Biochemist: The target is a cupin domain-containing protein from Actinomycetota, with this sequence: MLIARTPQSNHAPQDWFTGDVWYEELIVAPEPFSLRMLSVHFAPGARSWWHTHPVEQVIHVTEGTALVQREGELVRAVAAGESVWFEPGVSHWHGAAPGTFMTHLAAQQADAAGETVAWLRPVTDAEYRAA

The starting minibinder is: SSMSEEEFLQDMAEAVARGEPAEETYKRFKNFFRRNRASREERSRMYERVFELADERVAASGGSGSSSSAAARRRAAAR

The predicted pose of the binder on its target:
Amino acid sequence: MLIARTPQSNHAPQDWFTGDVWYEELIVAPEPFSLRMLSVHFAPGARSWWHTHPVEQVIHVTEGTALVQREGELVRAVAAGESVWFEPGVSHWHGAAPGTFMTHLAAQQADAAGETVAWLRPVTDAEYRAA
Amino acid sequence: SSMSEEEFLQDMAEAVARGEPAEETYKRFKNFFRRNRASREERSRMYERVFELADERVAASGGSGSSSSAAARRRAAAR
């Protein structure tokens, strides 16, 4: 049993996010396991790049309103208290709605090569505003 | 808390309009909400109100495009 307390905040890499994003690693499973849980914070208008997960990802919104989009579909809003499951290999993004902060938990695992995410391209302002 | 909701909204809008780092702004919201036991609905309303007021303050100072102005300043500061 591991208990994680008072996790440290880290800024998200600017190469993979648009706008102000920071996160805490709430818990990381010890080797040989790969499950990790993060709390990720987005300032208004901030969002991830388009990306895929080799396994799967769950996000659970804890504060504010998220915008999510699966490639080829409309942008959808996700309220605090709601969750999203993302299939492996499907391109998607998530971020804060324009007038709010957004925080979500993220739960994800690595594949056999140790990869958790494949980053594709930025979400343009036009794609973001189509919400 | 001794600060009224309206005083808090105006103080936060001013800080956002001046370009306070987002993480610091978020902490101030969280502290206020905890002290006042704000519901999810109240927190959502207050976020929207602060960013609306901040955009108005930026526009009043001769700026254009409220939310894009704030985003542009944040991106420039991140460089």

Structural biologist: All structures and outcomes here are model predictions, plausible but unconfirmed by measurement.

Biochemist: What does Ala22Lys do to the binder?

Structural biologist: Predicted affinity falls sharply. Ala22, in helix 2, rests against the target's Asp20 and Trp22, and with lysine the model finds no reliable pose. The long side chain probably lacks room.

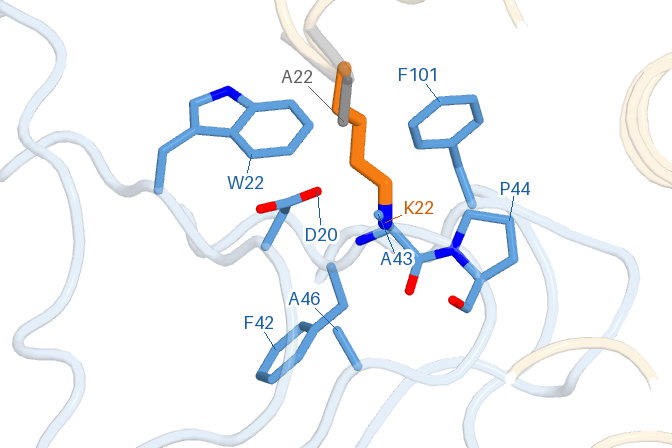
Ala22Lys overlaid on the earlier pose near Asp20 and Trp22, with the old side chain gray, the new orange and target residues blue. Each close-up shows one of several predicted models, with close polar atoms joined by dashes; a bond that most other predictions lack is treated as absent in the text.

Biochemist: And Glu23Lys, next door?

Structural biologist: Computed binding is essentially unchanged, so the starting design remains the incumbent. Lysine keeps glutamate's packing on the target's Trp22 and adds a hydrogen bond to its Ser9. Charge seems to matter little here.

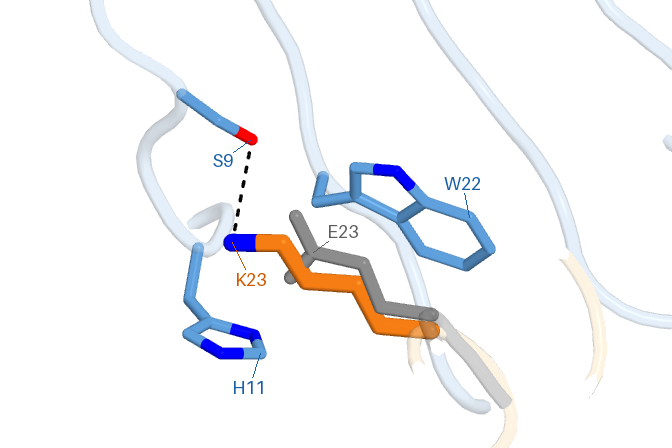
Glu23Lys beside the target's Ser9, His11 and Trp22.

Biochemist: What about Glu23Lys/Arg43Tyr?

Structural biologist: It is far inferior by the score, with no dependable pose. Since Glu23Lys alone is tolerated, suspicion falls on helix 3, where tyrosine cannot replace Arg43's salt bridge to the target's Glu63.

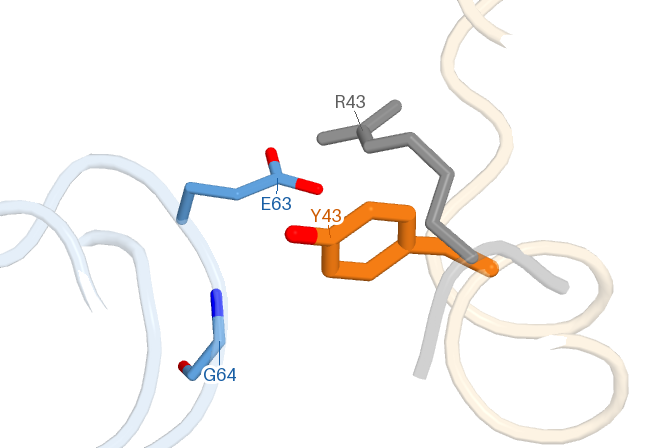
Arg43Tyr overlaid on the earlier pose by the target's Glu63 and Gly64.

Biochemist: How does Ser44Gln fare?

Structural biologist: Predicted affinity rises, making this the incumbent. Serine has no steady contact, whereas the longer glutamine reaches from helix 3 to hydrogen-bond with the target's Thr100. The pose shifts, and the binder's Phe51 gains packing on target Gly99.

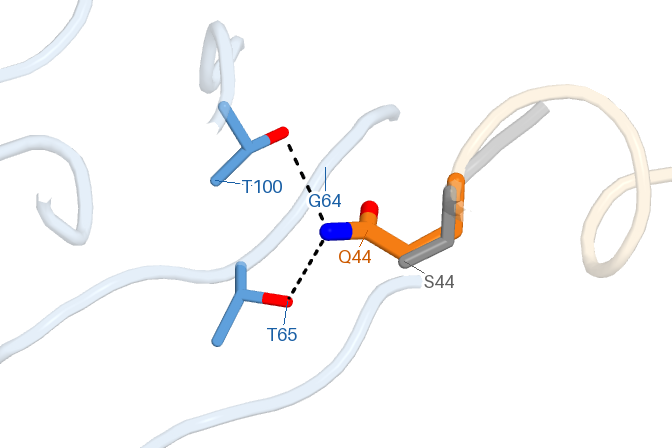
Ser44Gln with the target's Gly64, Thr65 and Thr100.

Biochemist: What follows from Tyr26Asn/Ala77Asn?

Structural biologist: Computed binding goes down steeply, and the placement becomes uncertain. Tyr26 packs against the target's Trp22, His41 and Phe101 and hydrogen-bonds to its Thr103. Ala77 has no steady partner, so losing the ring is the likelier cause.

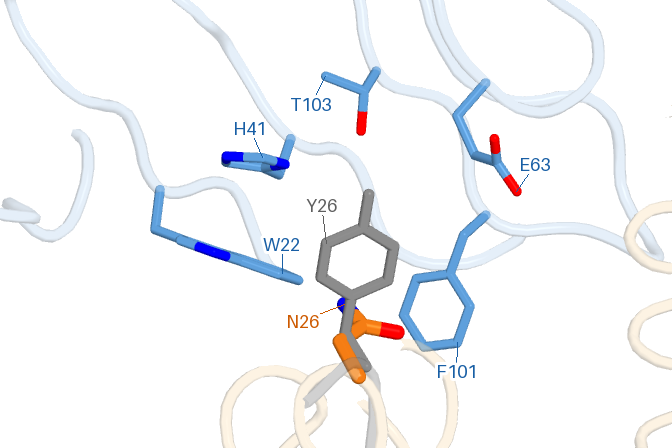
Tyr26Asn overlaid on the earlier pose among the target's Trp22, His41, Phe101 and Thr103.

Biochemist: And Arg40Ser/Ala77Ser/Arg79Ile?

Structural biologist: The score is about level, so the incumbent stays. In a shifted pose, Ser40 loses arginine's hydrogen bond to the backbone of target Ala80. In the binder's tail, Ile79 settles on the target's Phe17, while Ser77 only grazes the surface. Gains and losses may cancel.

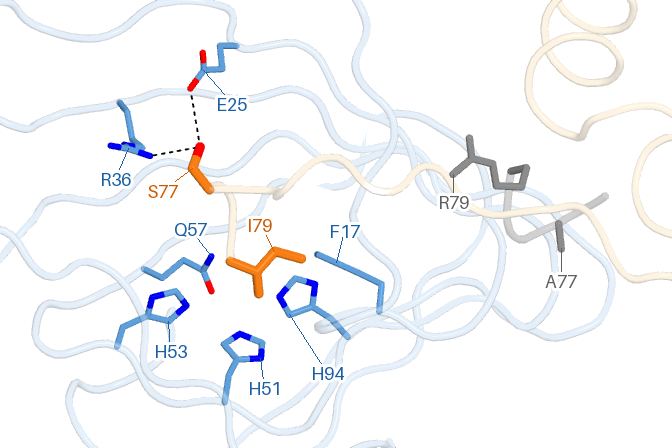
Arg79Ile and Ala77Ser near the target's Phe17 and Arg36, with the old binder overlaid on the new pose.

Biochemist: What happens with Arg43Lys/Tyr47Val/Ala78Ser?

Structural biologist: Predicted affinity falls. Lys43 fails to keep the salt bridge to target Glu63. Tyr47 contacts the target's Glu63, Thr100 and Phe101, but the smaller valine reaches only Phe101. The pose shifts, costing the binder's Tyr26 its bond to Thr103. Residue 78 has no steady contact either way.

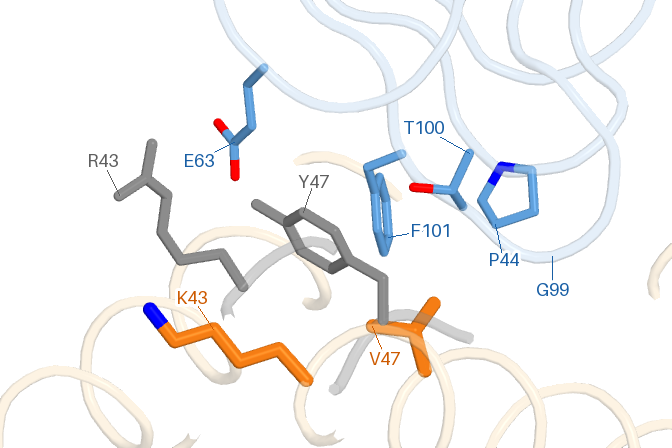
Tyr47Val and Arg43Lys facing the target's Glu63, Thr100 and Phe101.

Biochemist: How about Ala22Lys/Tyr26Thr/Arg79Lys?

Structural biologist: This design is much inferior by the score and has no trustworthy pose. Ala22Lys does that alone, so we learn little about removing the Tyr26 ring or changing the loosely contacting Arg79.

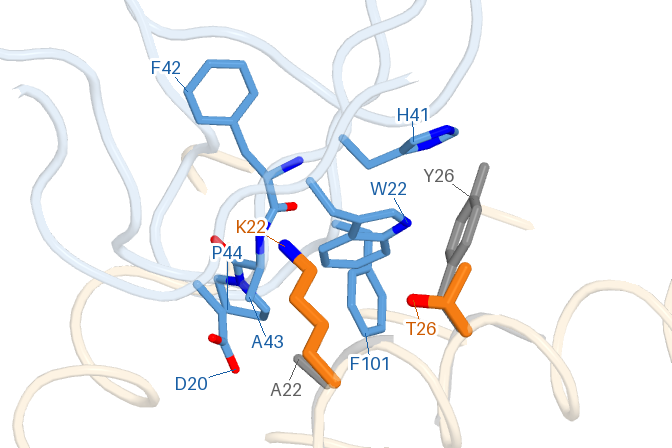
Tyr26Thr and Ala22Lys overlaid on the earlier pose near the target's Asp20, Trp22 and Phe101.

Biochemist: And Glu23Pro/Phe51Met?

Structural biologist: Computed binding goes far down. The pose moves, Pro23 loses the packing on target Trp22, and Met51 keeps none of phenylalanine's contacts with the target's Pro44, Gly99 and Phe101. Proline may also disturb helix 2, so either edit could be responsible.

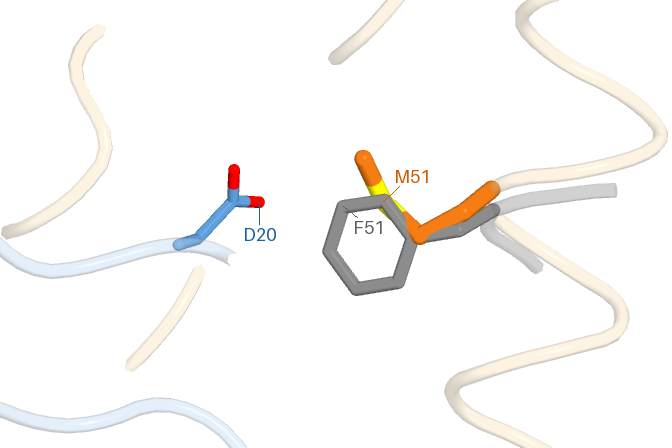
Phe51Met and the target's Asp20, with the old binder overlaid on the new pose.

Biochemist: What does Tyr26Ser/Arg43Lys give?

Structural biologist: A large fall in predicted affinity, without a credible pose. Serine is too small to cover the target's aromatic patch, and lysine may again miss its Glu63. Their shares cannot be separated.

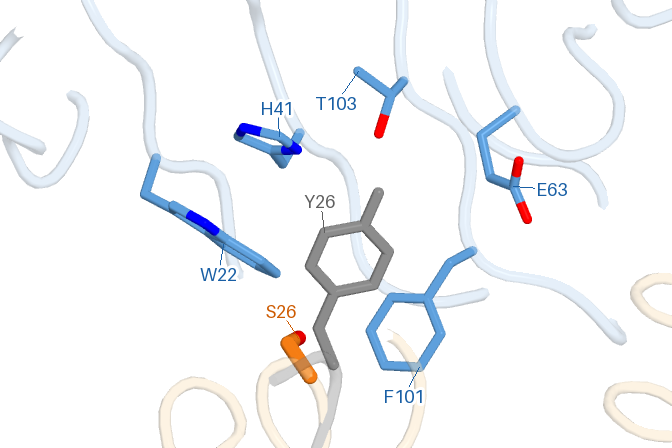
Tyr26Ser overlaid on the earlier pose by the target's Trp22, His41, Glu63 and Phe101.

Biochemist: And Thr25Gln/Tyr47Phe?

Structural biologist: It is superior by the score and becomes the incumbent. Gln25 packs on the target's Phe101, as threonine does. Phe47 gives up the hydrogen bond to target Glu63 but keeps the ring's packing, so the hydroxyl appears dispensable. The pose shifts, and the contacts do not explain the gain.

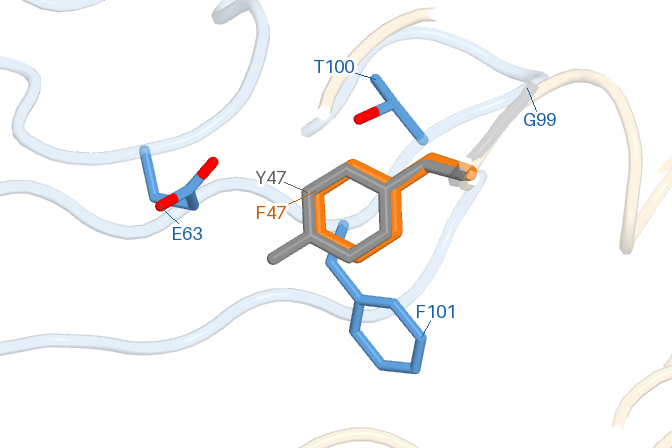
Tyr47Phe against the target's Glu63, Thr100 and Phe101.

Biochemist: What comes of Ala22Asn/Glu48Gln/Ala78Ser?

Structural biologist: Predicted affinity falls a long way. In a shifted pose, Asn22 only brushes the target's Asp20 and Trp22, and residue 48 loses its backbone hydrogen bond to target Gly99. The binder's Gln44 also releases Thr100, and Ser78 loses a faint contact. No single edit can be blamed.

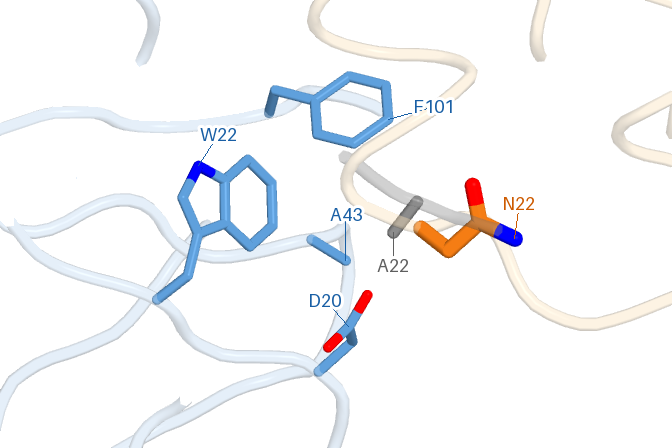
Ala22Asn near the target's Asp20, Trp22 and Phe101.

Biochemist: What about Glu23Phe alone?

Structural biologist: Computed binding goes down heavily, and no pose is convincing. Glutamate and lysine both lie against the target's Trp22, so this spot may suit a long, flexible polar chain better than a rigid ring.

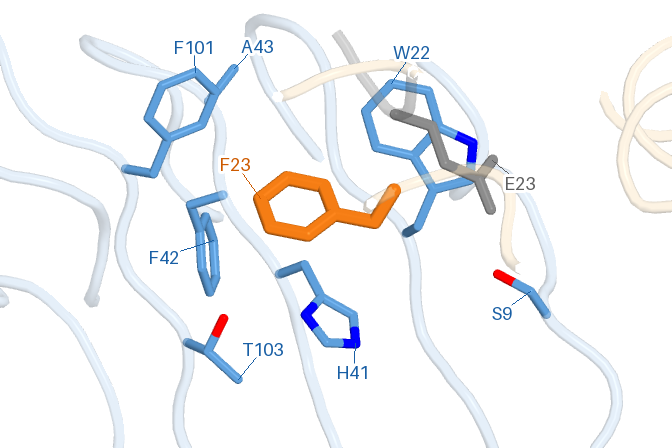
Glu23Phe overlaid on the earlier pose near the target's Ser9 and Trp22.

Biochemist: And Ala22Leu/Phe47Tyr?

Structural biologist: By the score, it is inferior. Leu22 trades the target's Asp20 and Trp22 for its Ala43 and Phe101, while the binder's Gln25 loses Phe101, perhaps crowded out. Tyr47 restores the hydrogen bond to target Glu63, but the pair still loses.

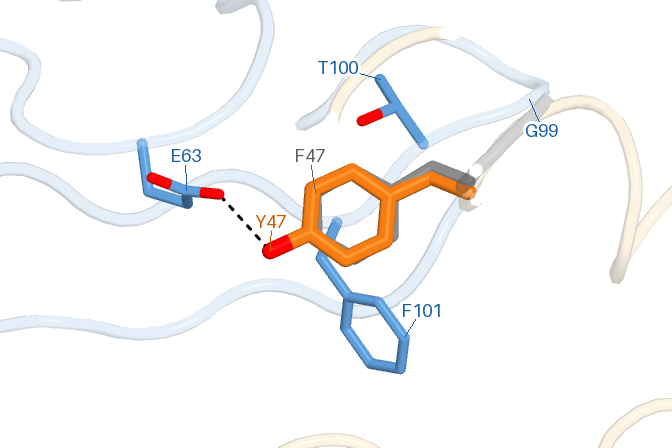
Phe47Tyr beside the target's Glu63, Thr100 and Phe101.

Biochemist: How does Ser2Glu/Glu24Ser/Arg40Gln do?

Structural biologist: Predicted affinity rises, and all three edits enter the incumbent. Gln40 still packs on target Ala80 but hydrogen-bonds to the backbone of Thr62 instead. The binder's Tyr26 and Phe33 gain packing on target Glu63. Residues 2 and 24 have no steady contacts, so Gln40 is the likeliest contributor, though it is not isolated.

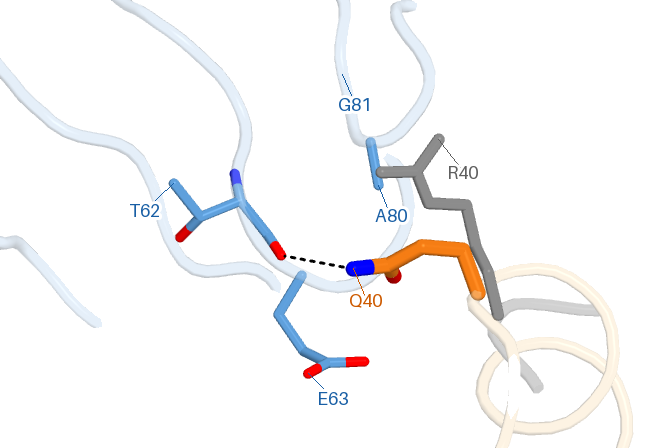
Arg40Gln with the target's Thr62, Glu63 and Ala80.

Biochemist: And Phe29Trp/Phe51Leu/Ala78Leu?

Structural biologist: Computed binding goes sharply down, leaving no reliable pose. Both phenylalanines pack on the target's Phe101, while Ala78 has no steady partner. Tryptophan may be too bulky, and leucine may poorly replace the flat ring at 51.

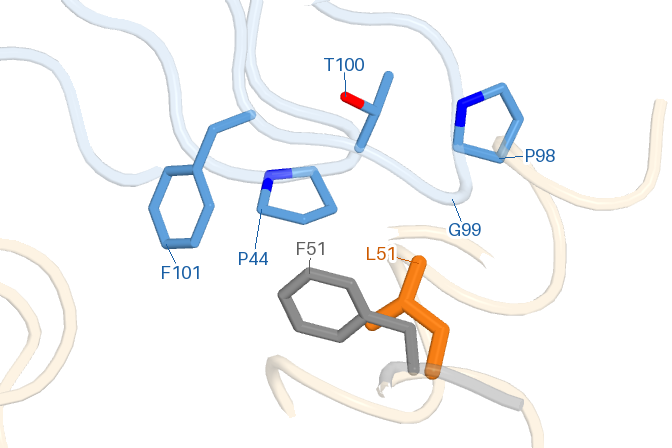
Phe51Leu overlaid on the earlier pose by the target's Pro44, Thr100 and Phe101.

Biochemist: What about Glu23Gly/Phe51Ile/Arg73Gln?

Structural biologist: It is far inferior by the score, and the model cannot settle on a placement. Glycine removes the side chain lying on target Trp22 and may loosen the helix, while isoleucine removes the ring against target Pro44 and Phe101. Arg73, in helix 4, has only glancing contacts to lose.

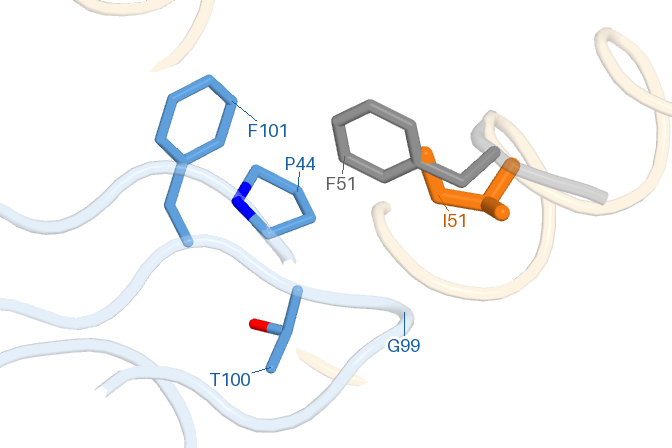
Phe51Ile overlaid on the earlier pose near the target's Pro44, Thr100 and Phe101.

Biochemist: Which design is best overall?

Structural biologist: The one carrying Ser2Glu/Glu24Ser/Thr25Gln/Arg40Gln/Ser44Gln/Tyr47Phe. Its predicted affinity is far above the start's, and its modelled interface is confident.

Its sequence is: SEMSEEEFLQDMAEAVARGEPAESQYKRFKNFFRRNRASQEERQRMFERVFELADERVAASGGSGSSSSAAARRRAAAR

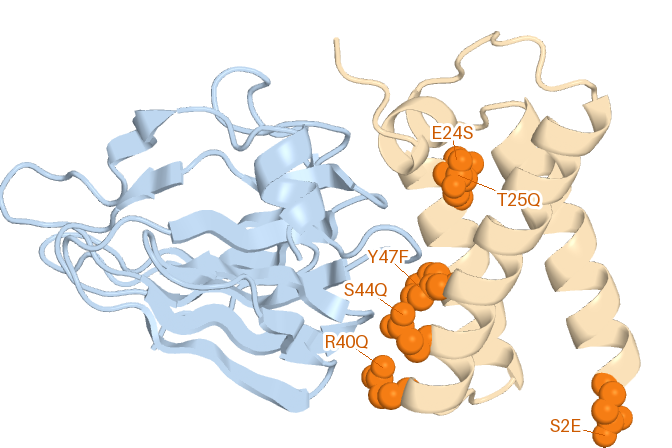
The final complex, with the target pale blue, the binder pale orange and side chains that differ from the start as orange spheres.

Biochemist: So what does this target want from a binder?

Structural biologist: The predictions favor aromatic rings around the target's Phe101, supplied by the binder's Tyr26, Phe29, Phe47 and Phe51, with Gln25 alongside. They favor positive charge at the target's Glu63, which forms salt bridges with binder Arg43 and Lys30. Glutamines suit the polar edge, with Gln44 reaching the target's Thr65 and Thr100, and Gln40 its Thr62 backbone. Near the target's Asp20 and Trp22, they favor a small residue at binder position 22 and a long polar one at 23.

Avoid enlarging Ala22, putting phenylalanine at 23, replacing Arg43 or shrinking the aromatic side chains. The warning about those rings is less certain, since each was changed only alongside other edits.